Designing a minibinder for the Panacea domain of a SocA-like antitoxin

The surface this binder covers centers on a loop rich in aromatic side chains, with helices on either side offering hydrophobic patches and charged groups. It belongs to an antitoxin SocA-like Panacea domain-containing protein from Methanosarcinales.

Target sequence: MTQKEVLCKVLDVIGLGKPNMSQFDRRIQYQKIIYLLQSSGISLGYGFNWYIKGPYSSPLAHVLYEIDDAVYEENKNLVFIDNERIVKELNDFRNKLGDDINNVNYLEVLASLHYINKANFSGKGRFPDLRRRLLEAKPVLNEIDNIESLIKKAYDHLSKFN

Starting binder, 91 residues in four helices: MINEDIVKIYKELKKMSLEEVKKRMKALYDVIGDQIKEYLKSKKKEALEELEYLEDLLYALLDVYYLKKGREPSDDEIEEIYEKIKKKVKS

The two are predicted to dock like this:
């Protein structure tokens, strides 16, 4: 199965549906969700680099741009080898995020904090250090009214995506 | 805020040479830095919307860079982007 075929099935199971690449928030959403999915142990083979809105993969964006209606509908119902286990793992991932799967600000904070923790603190970063590093890297985040609660929530949930 | 279809912009950017893409990315670094300063100073919704448009355009250029170069920017190139914007915001 190609990366495109696998991605269509993943998007369907986790409830994101056909990619909407016309919206910046949606493109950032997909990036953060796939980053977190892979970090939790479901590898699709994308590498992520640090950019101004956190971890991002242009190879992933390329695949997403290639998924039109026909491609998505054809592939959303693919049956994996060991399909029942994989679908369960994808649903478990979906449940880790719950309604937050649609909260782009939270996803950016969560994925960025996760990346910083792994890259700079070997997965052992403490809340004050991770918070400081995030806000130094992304000072515009200070202007989000509930930023402190978003960072604390993300910090408390980091281990869910190891 | 101008609501442009980024998918259409992405298709147009794909027609540019790699050198033109790199030139636009370089120019955009400075503009984004200025717009971050404007938003942090004014805190206006319109300034944030303009910043997000510029960031979106930068990501479109990054994706085209990947398509044309066959690889993403190097760690040094990524760090250059990040530090240039950060220095601009501090000035």
């Amino acid at each position: 199965m190609t990366q495109k075929e696998v991605l269509c099935k993943v998007l369907d199971v986790i409830g994101l549906g056909k990619p909407n690449m016309s919206q910046f928030d949606r493109r950032i959403q997909y990036q953060k969700i796939i980053y977190l999915l892979q970090s939790s142990g479901i590898s699709l083979g994308y590498g992520f680099n640090w950019y101004i809105k956190g971890p991002y993969s242009s190879p992933l964006a390329h695949v997403l741009y290639e998924i039109d209606d026909a491609v998505y509908e054809e592939n959303k119902n693919l049956v994996f080898i060991d399909n029942e286990r994989i679908v369960k793992e994808l649903n478990d991932f979906r449940n880790k995020l719950g309604d937050d799967i649609n909260n782009v600000n939270y996803l950016e904070v969560l994925a960025s904090l996760h990346y910083i923790n792994k890259a700079n603190f070997s997965g052992k970063g403490r809340f004050p250090d991770l918070r400081r590093r995030l806000l130094e890297a992304k000072p515009v985040l200070n202007e989000i009214d509930n930023i402190e609660s978003l960072i604390k929530k993300a910090y408390d949930h980091l281990s869910k995506f190891n | 805020m101008i609501n442009e279809d980024i998918v259409k912009i992405y298709k147009e950017l794909k027609k540019m040479s790699l050198e033109e893409v790199k030139k636009r990315m370089k120019a955009l670094y400075d503009v984004i830095g200025d717009q971050i300063k404007e938003y942090l100073k004014s805190k206006k919704k319109e300034a944030l919307e303009e910043l997000e448009y510029l960031e979106d355009l930068l990501y479109a250029l990054l994706d085209v860079y990947y398509l044309k170069k066959g690889r993403e920017p190097s760690d040094d190139e990524i760090e250059e982007i990040y530090e240039k914007i950060k220095k601009k915001v501090k000035s």

The binder's third helix lies against target F24, R27 and the loop around Y51, I52 and K53. Helix 4 meets the same loop, helix 1 reaches target M21, S22 and Y65, and helix 2 covers target P139, V140 and E143.

All structures and outcomes here come from computation, and no affinity has been measured. Each round mutates the working design, meaning the best one so far, and is judged against it.

1. What does Y82F do in helix 4? The binder's Y82 rests against target W50, I52 and A137, and hydrogen bonds to W50 and the backbone of A137. Result: the prediction is essentially unchanged, and Y82 stays. F82 touches target W50, Y51 and I52 without those hydrogen bonds, which suggests that the hydroxyl adds little overall.

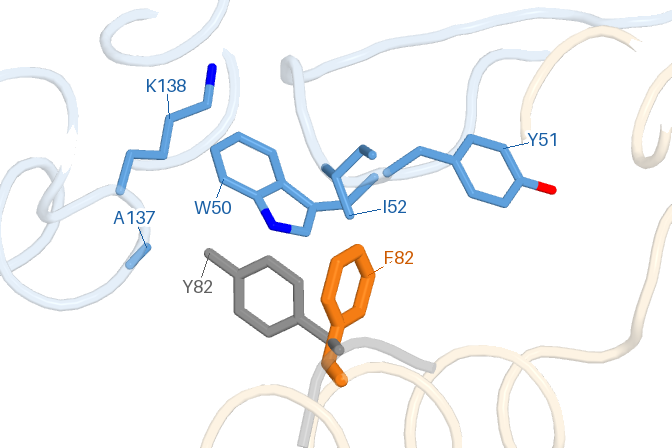
Y82F, with the old side chain in gray, the new one in orange, and target W50, Y51, I52, A137 and K138 in blue. Dashes in these pictures mark polar contacts in a single prediction; only those that persist from model to model count as bonds in the text.

2. What about Y82M, which exchanges that same ring beside target W50, I52 and A137 for a flexible chain? Result: a predicted gain, and M82 joins the working design. It lies against target Y51 and I52. Binder I32 and I85 now reach I52 too, while binder Y59 trades packing against I52 for a hydrogen bond to its backbone. Methionine may let its neighbors settle around the loop in a way that neither ring does.

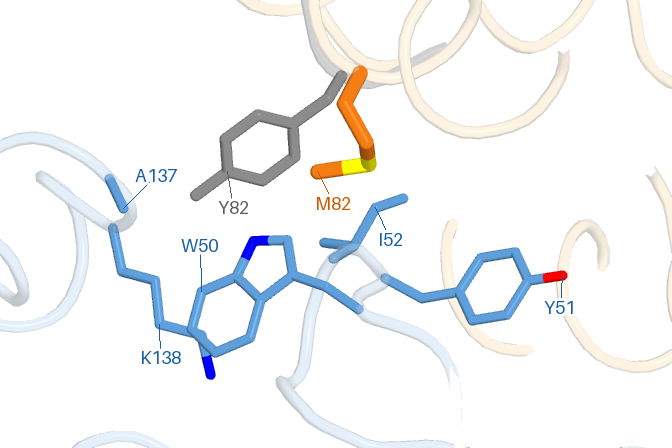
Y82M beside target W50, Y51, I52, A137 and K138.

3. How do I6L, L62H and L67F fare together? I6 in helix 1 touches target S22 and R27. In helix 3, L62 meets target Y51 and L67 grazes target H62. Result: the calculation sees little difference, so none is kept. L6 holds the same partners, the binder's new H62 hydrogen bonds to target Y51 and S58, and F67 leans on the target's H62. Other contacts disappear, including binder I32 with target I52, so gains and losses may cancel.

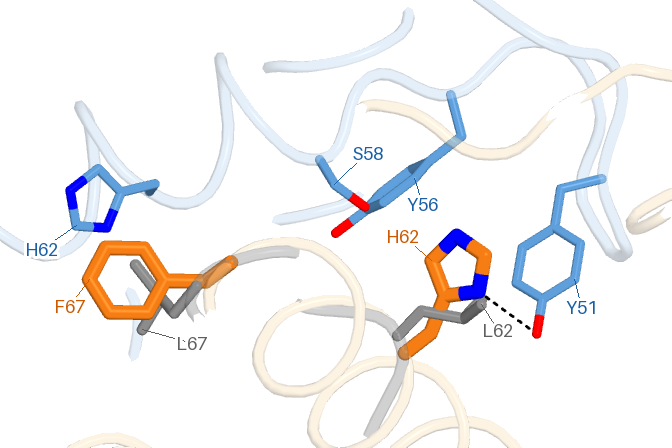
L62H and L67F with target Y51, Y56, S58 and H62.

4. What happens with Y59E, in the middle of helix 3? Y59 sits among target F24, Y51, K53 and Y56 and hydrogen bonds to the backbone of I52 and K53. Result: a large predicted loss, and Y59 stays. E59 touches target I52, K53 and Y56 but gives up F24, Y51 and the backbone bonds. A charged carboxylate is probably a poor match for this aromatic pocket.

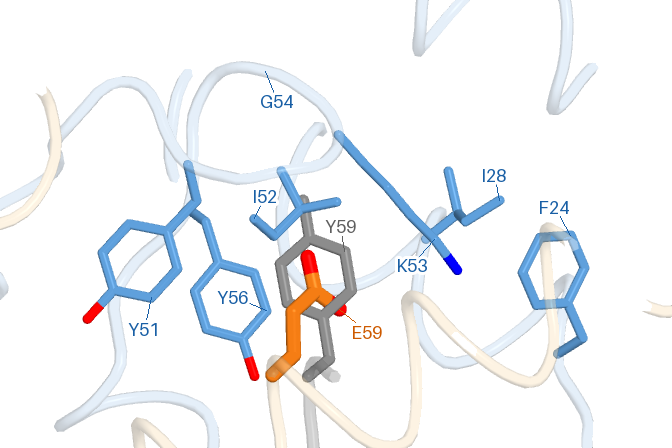
Y59E among target F24, I28, Y51, I52, K53, G54 and Y56.

5. What is the effect of Y39E, D56V and L58M? Y39 in helix 2 covers target V140 and E143. In helix 3, D56 touches target F24 and forms a salt bridge with R27, while L58 only brushes target I52. Result: the set is strongly disfavored by the calculation and is dropped. No reliable binding arrangement emerges. Placing an acid near E143 and removing the partner of R27 are both plausible causes, but this round cannot separate the mutations.

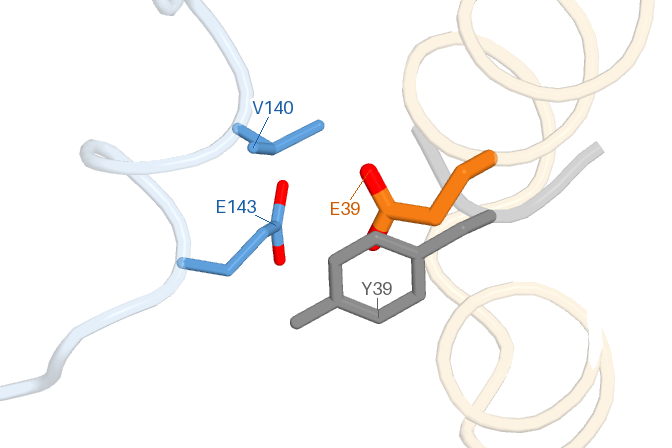
Y39E with target V140 and E143.

6. How does D56Y fare alone, putting a ring in place of the aspartate that meets target F24 and R27? Result: it is expected to hurt badly, and D56 remains. The binder cannot be placed with confidence, so there are no new contacts to read. Tyrosine lacks the negative charge that pairs with R27, which may be the problem, along with its bulk.

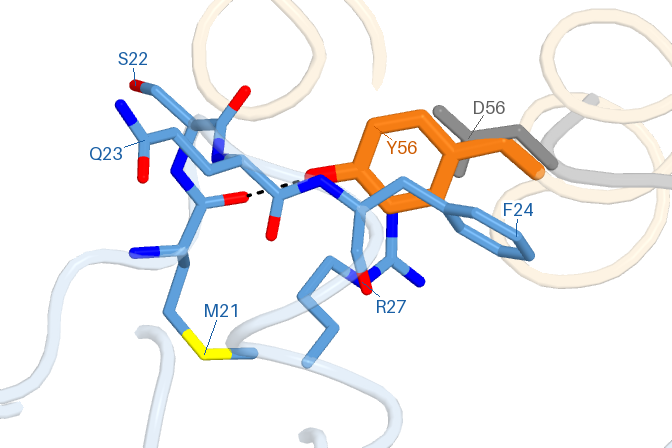
D56Y with target M21, S22, Q23, F24 and R27.

7. What comes of Y59W? It enlarges the ring that lies among target F24, Y51, K53 and Y56 and bonds to the loop backbone. Result: a large predicted loss, leaving the working design as it is. The modelled complex is too uncertain to interpret. Tryptophan is wider and has no hydroxyl, so the pocket may need tyrosine's particular shape and hydrogen bonding.

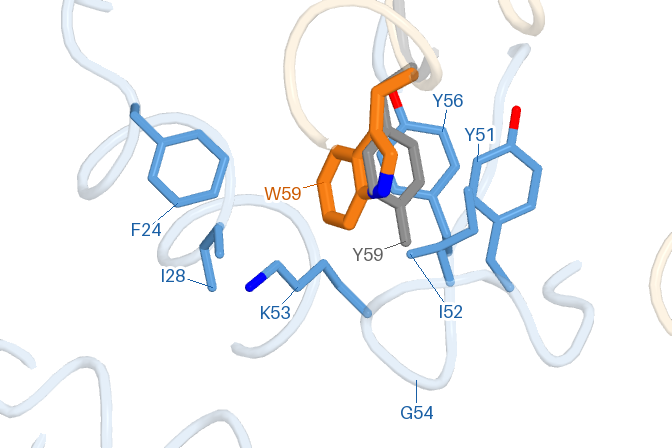
Y59W with target F24, I28, Y51, I52, K53, G54 and Y56.

8. Where do L62I, L67V and P73L lead? Binder L62 rests on target Y51, L67 skims target H62, and P73, in the loop after helix 3, hardly reaches Y51. Result: the trio is favored by the calculation and carried forward. I62 keeps its contact with Y51, while V67 and L73 sit more fully against H62 and Y51, respectively. Binder E72 lets go of target S58. Closer hydrophobic packing may explain the gain, though no single mutation can take the credit.

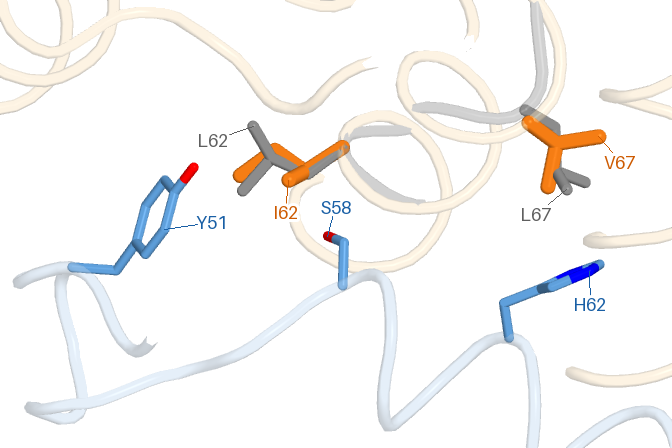
L62I and L67V near target Y51, S58 and H62.

9. How does the design respond to Y59R? The tyrosine still contacts target F24, Y51, K53 and Y56, and bonds to the backbone of I52 and K53. Result: the calculation strongly disfavors arginine, so Y59 is retained. R59 touches only K53 and Y56, and binder I36 and L40 lose target V140. A long, positive side chain apparently cannot reproduce the ring's fit or its backbone bonds.

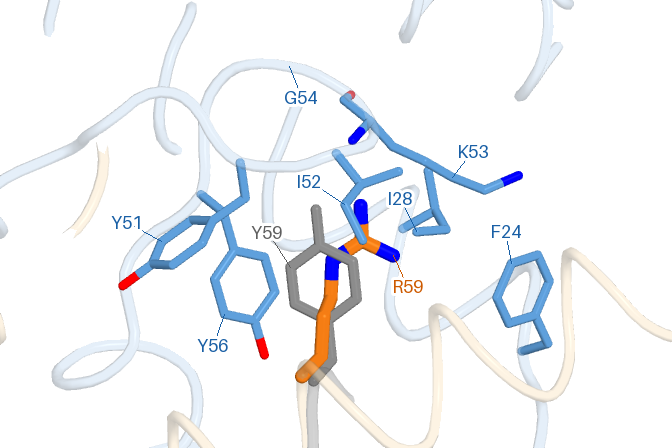
Y59R among target F24, I28, Y51, I52, K53, G54 and Y56.

10. What does Y39F change, removing the hydroxyl from the helix 2 ring that covers target V140 and E143? Result: no appreciable predicted change, and Y39 stays. F39 touches the same residues, so the ring probably supplies what matters here.

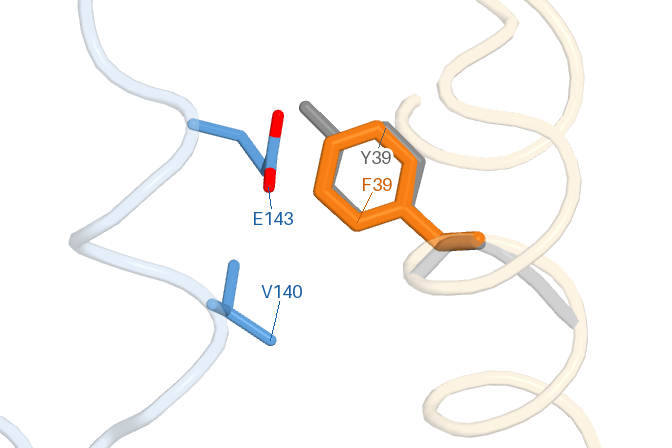
Y39F beside target V140 and E143.

11. What follows from Y59A, D63E and I78L? Y59 occupies the aromatic pocket, D63 in helix 3 hydrogen bonds to target Y56 and S58, and I78 in helix 4 touches target N49 and Y51. Result: together they are expected to hurt greatly, and none is adopted. The prediction finds no dependable placement for the binder. Emptying the pocket is a likely cause, given the other Y59 mutations, but D63E and I78L may contribute.

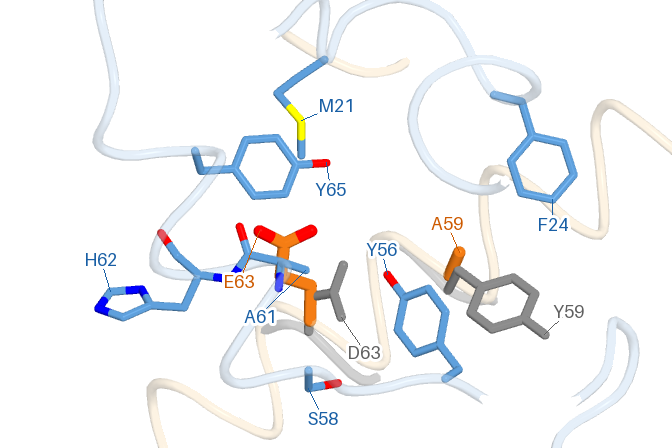
D63E and Y59A, with the variant laid onto the earlier design's pose, near target M21, F24, Y56, S58, A61, H62 and Y65.

12. What does I6G do, removing the helix 1 side chain that touches target S22 and R27? Result: it is expected to help, and G6 enters the working design. Its backbone hydrogen bonds to the backbone of S22. Binder D5 also gains a hydrogen bond to S22, while binder V7 loses contact with it. Glycine may allow a close approach that isoleucine and leucine both obstruct.

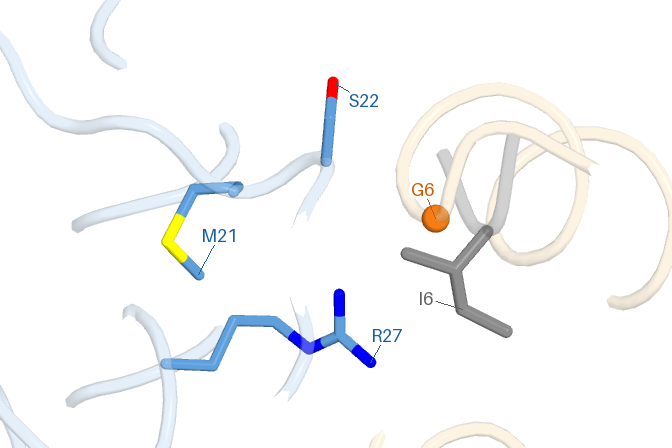
I6G beside target M21, S22 and R27.

13. How do L40K, E55F and D56L work out? L40 in helix 2 lies on target P139 and V140. In helix 3, E55 touches target F24 and I52 and forms a salt bridge with K53, while D56 touches F24 and pairs with R27. Result: a large predicted loss, and the set is discarded. F55 and L56 still touch F24, but the salt bridges are gone, and K40 scarcely reaches P139. Lost charge pairing, lost packing or both could be responsible.

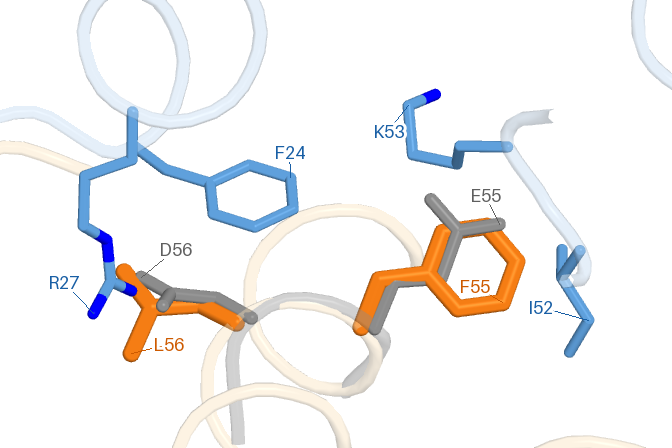
E55F and D56L with target F24, R27, I52 and K53.

14. What about Y10W, K43I and I62V? Y10 in helix 1 meets target Y65, K43 in the loop after helix 2 forms a salt bridge with target E143, and I62 touches target Y51. Result: the combination is disfavored by the calculation and left behind. Each new side chain keeps its packing partner, but I43 cannot pair with the charge of E143. That is a plausible cost, although the size changes at positions 10 and 62 could also matter.

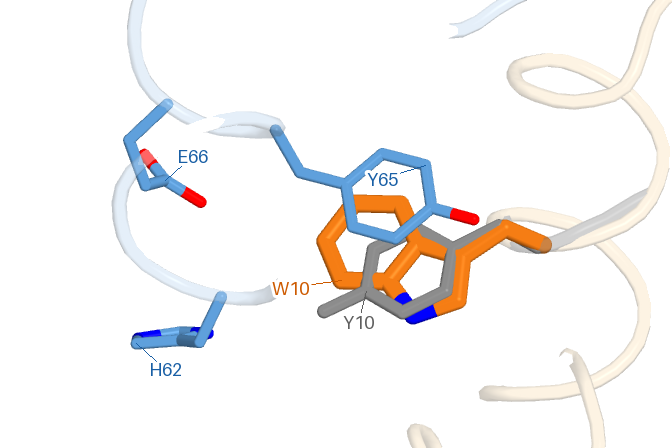
Y10W near target H62, Y65 and E66.

15. What happens with D56W, which replaces the aspartate next to target F24 and R27 with the largest ring system? Result: a predicted loss, so D56 is kept. W56 touches F24 but makes no salt bridge, and binder D63 pairs with R27 instead. That substitute pairing may be why the loss is milder than with D56Y, though the working design has also changed since then.

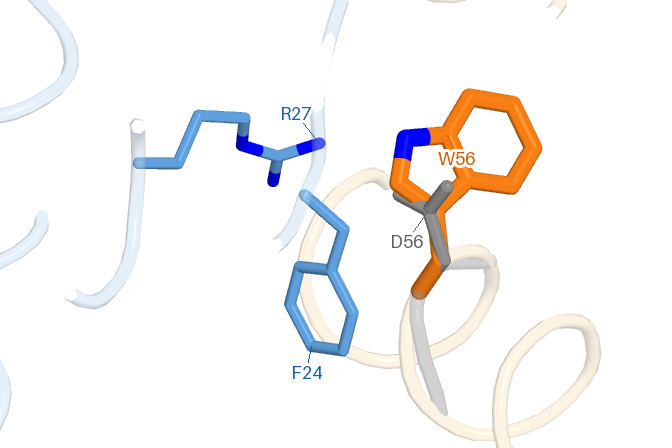
D56W beside target F24 and R27.

The best design overall is the one from round 12. It carries I6G, L62I, L67V, P73L and Y82M, and shows a large predicted gain over the start, with a confidently modelled interface.

Final sequence: MINEDGVKIYKELKKMSLEEVKKRMKALYDVIGDQIKEYLKSKKKEALEELEYLEDLLYALIDVYYVKKGRELSDDEIEEIMEKIKKKVKS

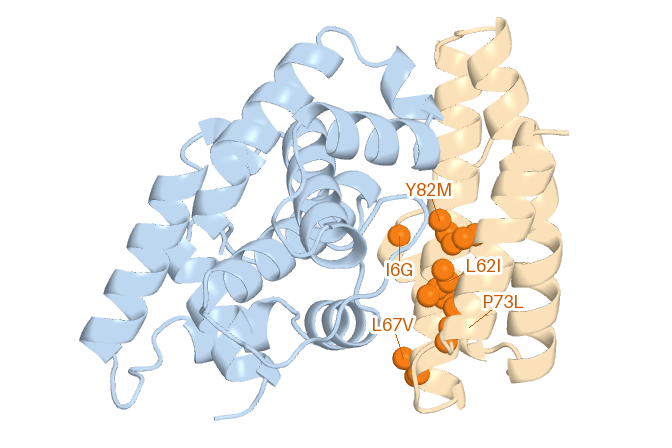
The final complex, with the target in pale blue, the binder in pale orange, and side chains that differ from the start as orange spheres.

What does this target want from a binder? The predictions favor, above all, tyrosine at binder position 59, nested among target F24, Y51 and Y56 and bonded to the backbone of K53. They also favor aspartate at binder position 56, facing target R27. The salt bridges from binder E55 to target K53 and from binder K43 to target E143 look worth keeping, as do the hydrogen bonds of binder D63, though these residues change only alongside others.

Around that core, the predictions favor methionine over a ring at binder position 82, and the aliphatic set I62, V67 and L73 against target Y51 and H62. Glycine suits binder position 6, where the backbone meets target S22, and either tyrosine or phenylalanine serves at position 39. The changes to avoid, by these calculations, are a charge or a larger ring at position 59, and hydrophobic side chains in place of the binder's salt-bridging residues.